Side-chain replacements in a nanobody against the molybdopterin synthase sulfur carrier subunit

Target, the bacterial molybdopterin synthase sulfur carrier subunit: MRVNVHFYGFVRDVVDTSRIAIETSQDISVRELLDLASKRFGEALRERLLSGSGELQANVRVFVGEDETASLETPISDGQNGSTEVKVFVLSATAGG

Starting nanobody (VHH): QVQLQESGGGSVQPGGSLTLSCAASGYGVSVLYTGWFRQAPGKENEGVAAINGEGDETTYADSVKGRFTISRDNAKDTVYLRMNSLKPEDTAIYYCASIRRNRETGRTRLYWGQGTQVTVSS

Modelled complex:
């Protein structure tokens, strides 16, 4: 399946493009998707999105399609056309809490 | 259903001012976040300003700090972006997006407006 990842908000300093596509032969979790994105853009993106304990930062929201994901461990399902849209929002310049 | 409607876009000269509005309609939802985003032709989407549901926390992109102010009128369910000292590089389509929670189901959803054009030309 193909997962299109879109980055919105206060993230332009850690990604060089607002959109990437990830091809996978099997279902992946939201966590695995964020790990792949972090490999592409580097540790600065990981630190922007995830805390030291591996949880989403308080100012980060992730949507699979139109709905916010219930947990990072939730598998990403195929979309209607064999692809899925994931939106990653960084809601502020720093994690507030 | 929640619907967002932007207004207030237009053309101004450098140094001018505009105020954008993002009016929401719909029942049974709590507002968690509203933000303004912009996209210029040939450029990537970027965050401009954001305000939380209570209206007491705001954030701005560095490129607009000191020039733009986001505010919220809870009675009208409307978020404003006051843009002062406009520059040609502020030219873009401006979108509002809102994160809202359905009070009955607890489900959190993302809503986008249609966009409004802002043009700053010398």
């Amino acid at each position: 399946m193909r997962v299109n990842v879109h980055f919105y908000g206060f993230v332009r300093d850690v990604v060089d493009t607002s959109r990437i596509a990830i091809e996978t032969s099997q279902d992946i979790s939201v966590r695995e998707l964020l790990d792949l994105a972090s490999k592409r853009f580097g540790e600065a993106l990981r630190e922007r999105l995830l805390s030291g304990s591996g949880e989403l930062q308080a100012n980060v929201r992730v949507f699979v399609g139109e709905d916010e994901t219930a947990s990072l461990e939730t598998p990403i399902s195929d979309g209607q056309n064999g692809s899925t849209e994931v939106k990653v929002f960084v809601l502020s310049a720093t994690a507030g809490g | 259903q929640v619907q967002l409607q932007e207004s207030g876009g237009g053309s101004v000269q450098p140094g001018g001012s505009l105020t954008l509005s993002c009016a929401a309609s719909g029942y049974g939802v709590s507002v968690l976040y509203t933000g303004w985003f912009r996209q210029a032709p040939g450029k990537e989407n970027e965050g401009v300003a954001a305000i939380n549901g209570e209206g007491d926390e705001t954030t701005y992109a560095d490129s607009v700090k000191g020039r733009f102010t986001i505010s919220r009128d809870n009675a009208k369910d409307t978020v404003y972006l006051r843009m002062n000292s406009l520059k040609p590089e502020d030219t873009a389509i401006y979108y509002c997006a809102s994160i809202r929670r359905n009070r009955e189901t607890g489900r959190t959803r993302l809503y986008w407006g249609q966009g409004t054009q802002v043009t700053v030309s010398s």

The site is a strand surface bearing the target's Tyr8, Arg61, Phe63 and Phe89, bordered by loops that carry Phe10, Leu91 and the acidic run Glu66, Asp67 and Glu68. The binder's CDR3 meets target Phe63 and the acidic run, CDR1 meets target Leu91, CDR2 meets target Phe10, and the framework covers target Tyr8 and Phe89. Numbering is sequential along each chain and follows no antibody scheme; residues belong to the binder unless marked as the target's.

Every structure and every effect on binding here is a computational prediction, not a measurement. Each mutant is made from, and compared with, the best design so far, called the template.

Mutant 1. For the L32V and T108L variant, the predicted strength of binding persists. Leu108 keeps threonine's contacts with target Glu68 and also reaches target Arg61 and Phe63, while Val32 gives up a glancing contact with that arginine. The pose shifts, bringing Tyr33 and Ile99 onto target Phe89 and drawing Phe37 off it. Gains and losses may cancel, and the starting design remains the template.

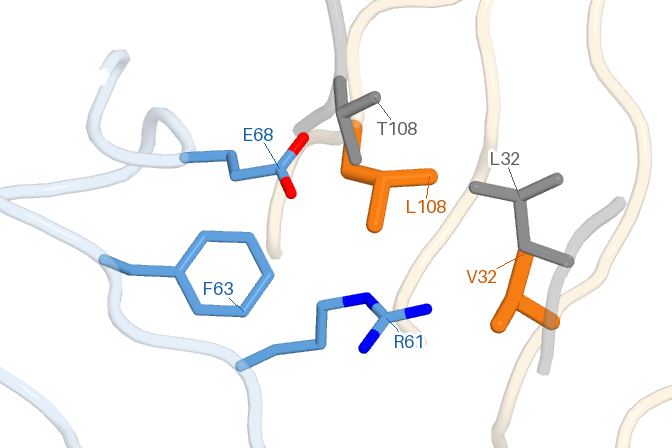
T108L and L32V beside target Arg61, Phe63 and Glu68, with old side chains gray, new ones orange and target residues blue. Dashes in these pictures mark polar contacts in a single prediction; the text goes by what most predictions agree on, which may be fewer bonds.

Mutant 2. Y33P with E104R pushes predicted binding downward. In CDR1, Pro33 rests on target Leu91 as tyrosine did, and CDR3 position 104 has no lasting target contact with either charge. The contacts do not explain the drop, though losing a broad aromatic ring could matter. Neither replacement is kept.

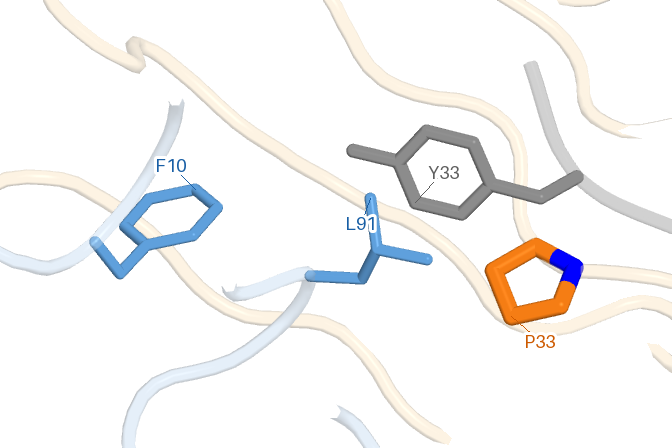
Y33P with target Phe10 and Leu91.

Mutant 3. T59K with T108K is predicted to disfavor complex formation. In CDR2, Thr59 lies against target Phe10 and Ser92 and hydrogen-bonds to the backbone of target Ala93; lysine retains only the serine contact. Lys108 holds target Glu68 as before. The visible loss is thus at 59, where a long, charged chain may fit poorly. The template stands.

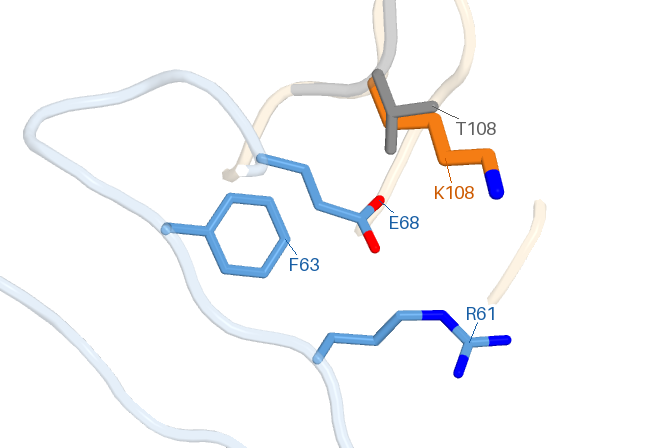
T108K with target Arg61, Phe63 and Glu68.

Mutant 4. All told, the L32W and R109K variant is expected to bind the target more weakly. Trp32 only grazes target Arg61 and Glu68. Lys109 loses arginine's salt bridges to target Glu66 and Asp67, and the neighboring backbone hydrogen bond from Thr108 to target Glu68 also goes. Arginine's broad guanidinium group may span two carboxylates better than lysine's amine. The pair is dropped.

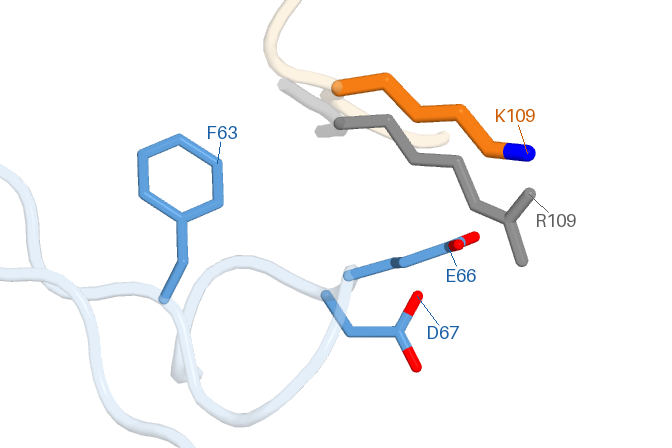
R109K with target Phe63, Glu66 and Asp67.

Mutant 5. Introducing Y33W and T108V is predicted to raise binding to the target. Tyr33 touches only target Leu91, whereas Trp33 also reaches target Phe89 and hydrogen-bonds to that leucine's backbone. Val108 repeats threonine's contacts with target Glu68. The indole, with its larger face and NH donor, is a plausible contributor, but the two effects are not separated. This mutant becomes the template.

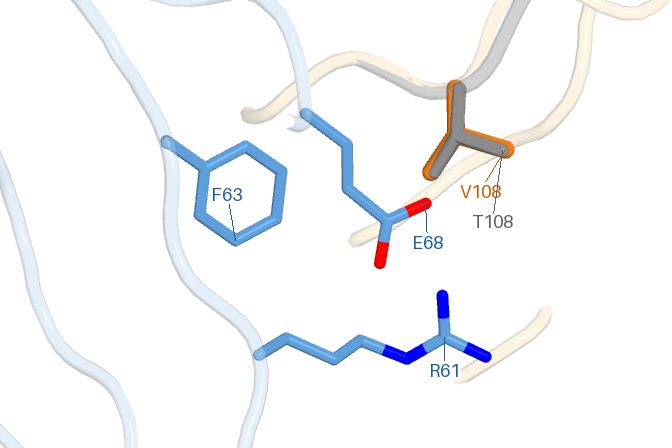
T108V with target Arg61, Phe63 and Glu68.

Mutant 6. Where W33P and V108T are made, this binder's computed affinity slips. Pro33 still touches target Leu91 but has no NH to donate to its backbone and no longer reaches target Phe89. Thr108 keeps valine's contacts. Elsewhere, Ile99 leaves target Leu91 and Leu110 leaves target Lys87, suggesting a generally looser fit. The template keeps Trp33 and Val108.

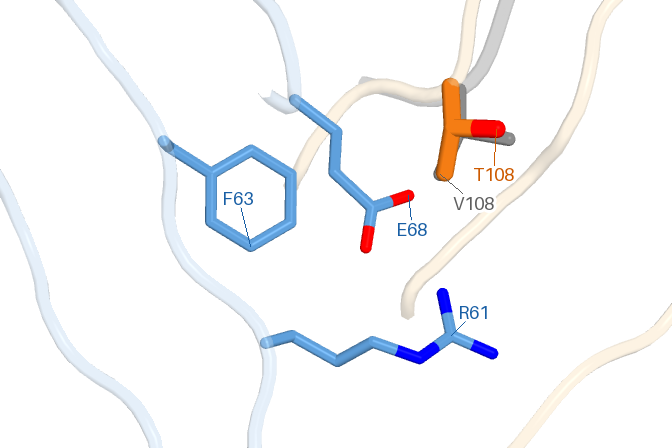
V108T with target Arg61, Phe63 and Glu68.

Mutant 7. For the R101Q variant, the modelled strength of binding grows. Neither arginine nor glutamine at this CDR3 position stays in contact with the target, and the only interface change is the loss of the salt bridge between Arg109 and target Glu66. The contacts leave the gain unexplained. Gln101 joins the template.

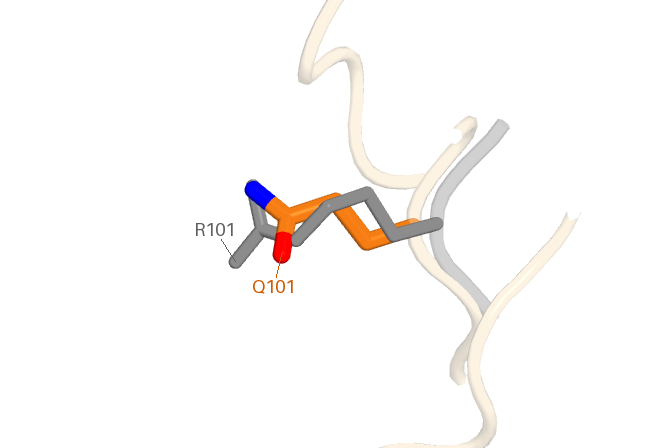
R101Q, with no target residue near enough to draw.

Mutant 8. Basically, I99R pushes predicted binding downward. In CDR3, Ile99 sits against target Arg61, Phe63 and Leu91. Arginine keeps these contacts and adds a salt bridge to target Glu68, but puts its positive charge close to target Arg61. Leu110 also loses a backbone hydrogen bond to target Glu66. Repulsion may outweigh both the new bridge and some added framework contacts, and Ile99 stays.

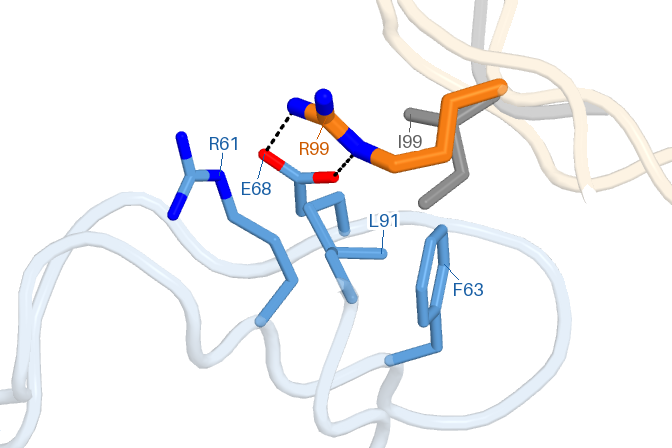
I99R with target Arg61, Phe63, Glu68 and Leu91.

Mutant 9. I99D with L110R is predicted to disfavor complex formation severely. In the template, both side chains cover target Phe63, with Ile99 extending to target Leu91 and Leu110 to target Phe89. The mutant cannot be placed reliably on the target, so its contacts are unknown. Burying two charges on this nonpolar surface is probably costly. Both replacements are discarded.

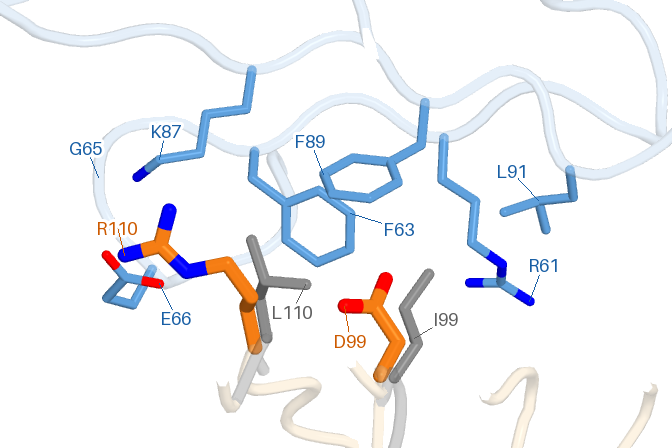
L110R and I99D laid onto the template's pose, near target Arg61, Phe63, Glu66, Lys87, Phe89 and Leu91.

Mutant 10. All told, the L32G and A50T variant is expected to bind the target far more weakly. In CDR2, Thr50 keeps alanine's contact with target Phe10 and adds a hydrogen bond to the backbone of target Leu91. However, Gly32 no longer brushes target Arg61, and Trp33 comes off target Phe89. Glycine may loosen CDR1, or threonine may crowd the tryptophan. The template is unchanged.

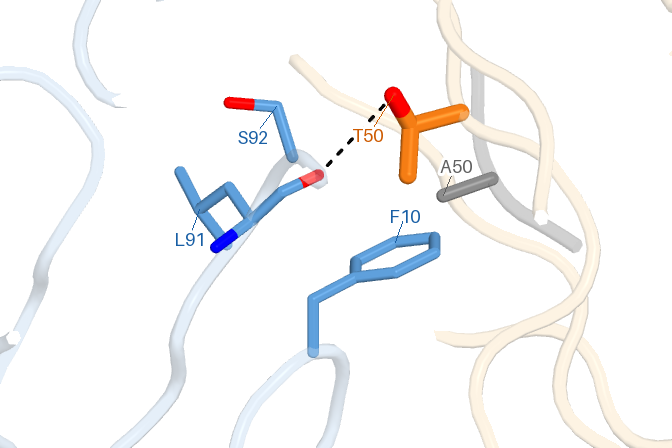
A50T with target Phe10, Leu91 and Ser92.

Mutant 11. Introducing W33P and V108T, now alongside Gln101, is predicted to lower binding sharply. Position 33 again loses target Phe89 and the hydrogen bond to target Leu91. This time, the backbone bonds from position 108 to target Glu68 and from Leu110 to target Glu66 also disappear. Arg109 regains its bridge to target Glu66, apparently too little to compensate. The pair is again set aside.

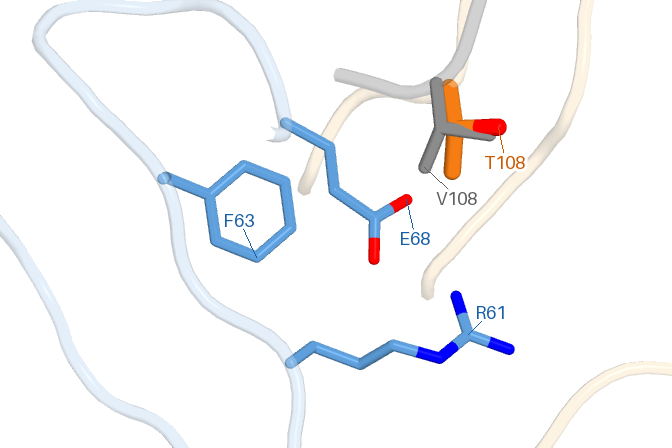
V108T beside target Arg61, Phe63 and Glu68.

Mutant 12. Where V108L is made, this binder's computed affinity falls steeply. Leucine keeps valine's packing and backbone hydrogen bond with target Glu68, but neighboring Arg107 loses its salt bridge to target Asp67. Compact, beta-branched valine may support the extended backbone here better. Leucine is tolerated in mutant 1, but there it replaces threonine, accompanies L32V and sits in a shifted pose. Val108 stays.

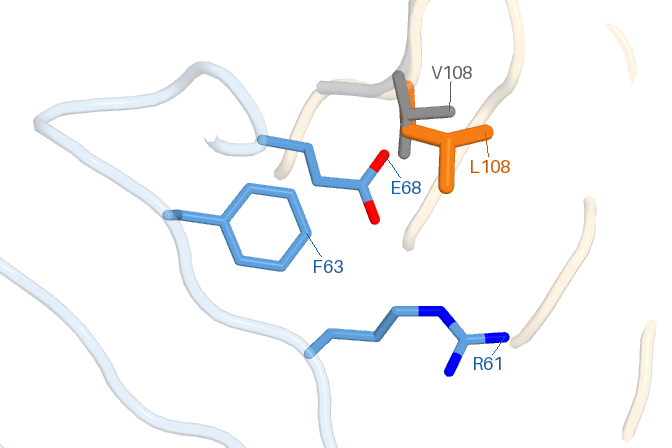
V108L with target Arg61, Phe63 and Glu68.

Mutant 13. For the L32G and V108A variant, the predicted strength of binding shrinks. Ala108 preserves the contacts with target Glu68, Gly32 loses only a faint touch on target Arg61, and framework Glu44 gains packing against target Ser18. These changes explain little, although smaller side chains could leave both loops less ordered. Neither replacement is carried forward.

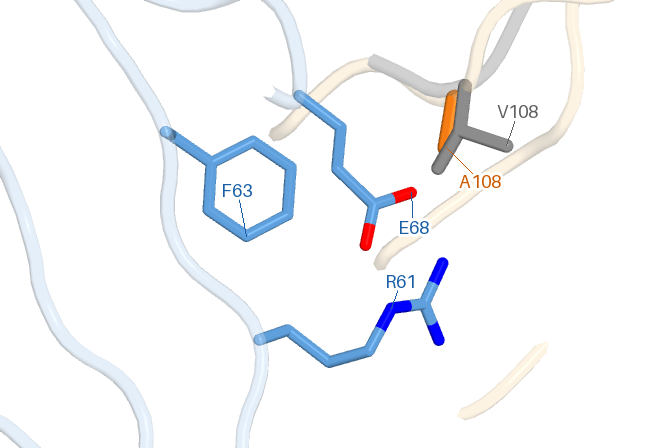
V108A with target Arg61, Phe63 and Glu68.

Mutant 14. R107K with L110P pushes modelled binding upward. Lys107 keeps the salt bridge to target Asp67. Pro110 still covers target Phe63 and Phe89, but gives up leucine's contact with target Lys87 and its backbone bond to target Glu66. Meanwhile, Ile99 gains target Phe89, Val108 gains target Phe63, and framework Gly47 forms a backbone hydrogen bond with target Gly9. Proline may stiffen CDR3 in a shape that seats well, though neither replacement is tested alone. Both enter the template.

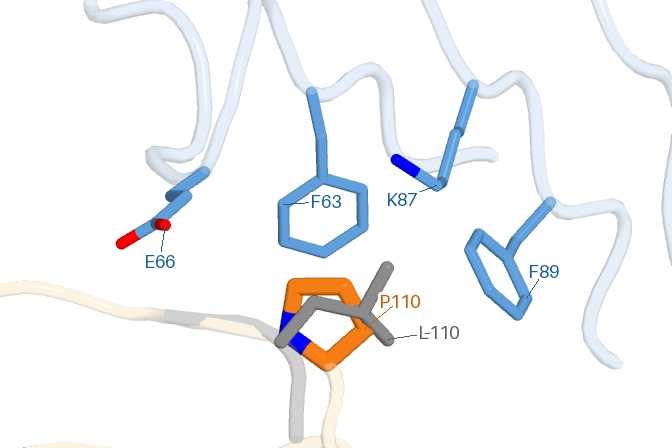
L110P with target Phe63, Glu66, Lys87 and Phe89.

Mutant 15. K107G with R109L is predicted to disfavor complex formation strongly. Gly107 loses the salt bridge to target Asp67, and Leu109 trades bridges to target Glu66 and Asp67 for marginal contact with target Phe63 and Glu66. The backbone bond from Val108 to target Glu68 goes too. Removing both positive charges probably releases CDR3 from the acidic loop. The template holds.

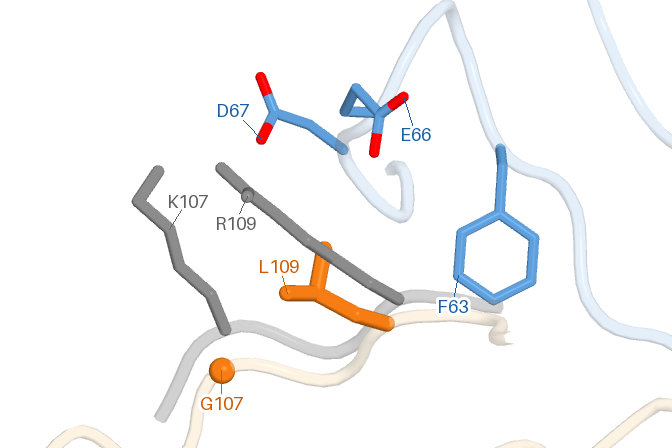
R109L and K107G with target Phe63, Glu66 and Asp67.

Mutant 16. All told, the E104V variant is expected to bind the target about as well as the template. Neither side chain at this CDR3 position engages the target steadily. Lys107 loses its bridge to target Asp67 at no evident cost, so losing the equivalent bridge is unlikely to explain mutant 12 by itself. Glu104 is retained.

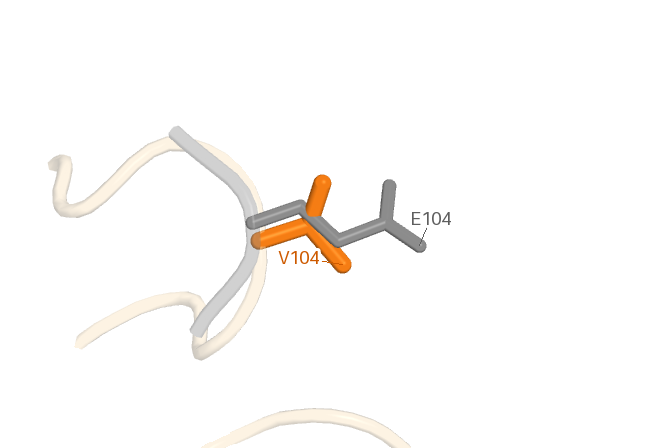
E104V, with no target residue close enough to show.

Mutant 17. Introducing S30R and R103V is predicted to leave binding essentially intact. Position 30 in CDR1 gains a charge and position 103 in CDR3 loses one, but neither has a persistent target contact before or after, which probably accounts for the tolerance. The template stays as it is.

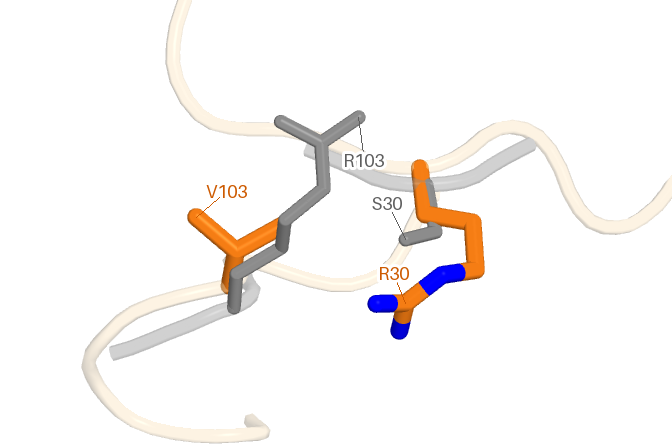
S30R and R103V, with no target residue within drawing range.

Mutant 18. Where T59Y and I99Y are made, this binder's computed affinity drops sharply. In the template, Thr59 fits against target Phe10, Ser92 and Ala93, and Ile99 against target Arg61, Phe63 and Phe89. No dependable arrangement of the mutant complex emerges. Either ring may be too bulky for a space occupied by a small branched side chain. Neither is kept.

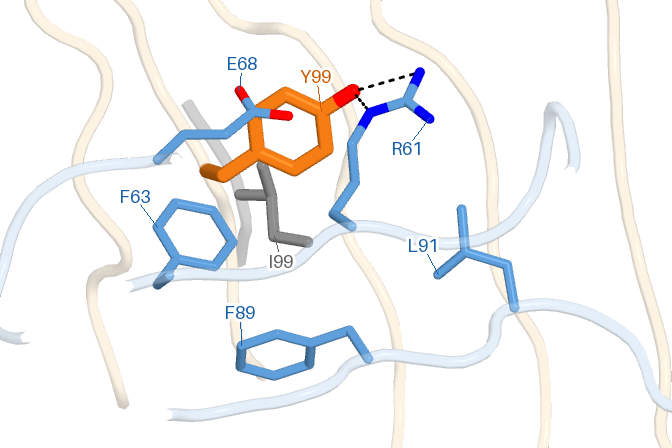
I99Y with target Arg61, Phe63, Glu68, Phe89 and Leu91.

Mutant 19. For the W33F and P110A variant, the predicted strength of binding shrinks. Phe33 touches target Leu91 but loses the hydrogen bond to it and the contact with target Phe89. Ala110 keeps proline's contacts, and Ile99 regains target Leu91. An aromatic ring alone may not substitute for the indole, although a more flexible position 110 could also contribute. The template is retained.

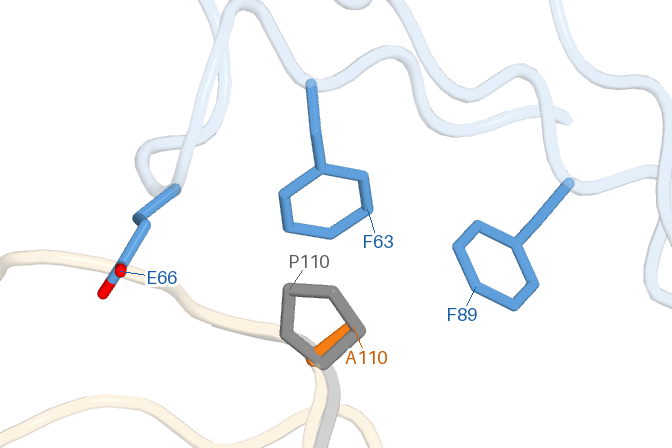
P110A with target Phe63, Glu66 and Phe89.

The best design overall is mutant 14, which carries Y33W, R101Q, R107K, T108V and L110P. Its interface is modelled with confidence, and it is predicted to bind far better than the starting nanobody.

Final sequence: QVQLQESGGGSVQPGGSLTLSCAASGYGVSVLWTGWFRQAPGKENEGVAAINGEGDETTYADSVKGRFTISRDNAKDTVYLRMNSLKPEDTAIYYCASIRQNRETGKVRPYWGQGTQVTVSS

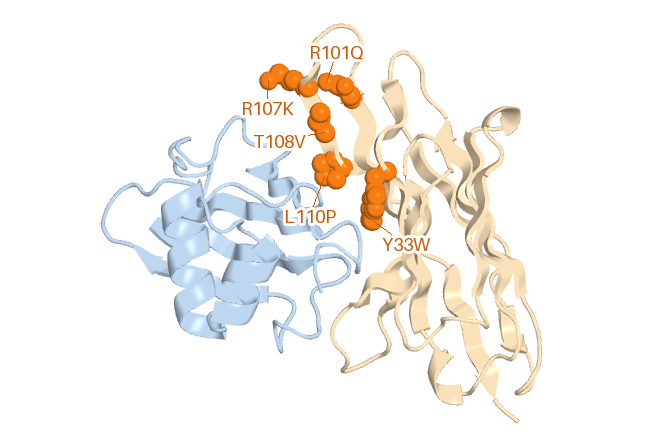
The whole final complex, with the target pale blue, the binder pale orange and side chains that differ from the start as orange spheres.

Against this target, the predictions favor nonpolar cover for its Phe63, Phe89 and Leu91. That means tryptophan at binder position 33, offering both a broad face and a hydrogen bond, isoleucine at 99, and proline at 110, whose gain comes together with Lys107. Framework Phe37 and Trp112 extend the cover to target Tyr8, and Glu44 hydrogen-bonds to target Ser18, though none of the three is varied. Small Ala50 and Thr59 sit against target Phe10.

Along the target's acidic loop, the predictions favor a positive residue at 107, arginine at 109 and compact valine between them, its backbone paired with target Glu68. They also prefer glutamine to arginine at 101, for no reason visible in the contacts, while positions 30, 103 and 104 tolerate some change.

The predictions disfavor arginine at 99 and leucine in place of Val108. On the less direct evidence of paired replacements, they also disfavor charges at 99 and 110, bulky residues at 59 and 99, glycine at 32, proline or phenylalanine at 33, and removing the positive charges at 107 and 109. An added salt bridge or hydrogen bond does not ensure better predicted binding if it brings like charges together or comes at the expense of nearby packing.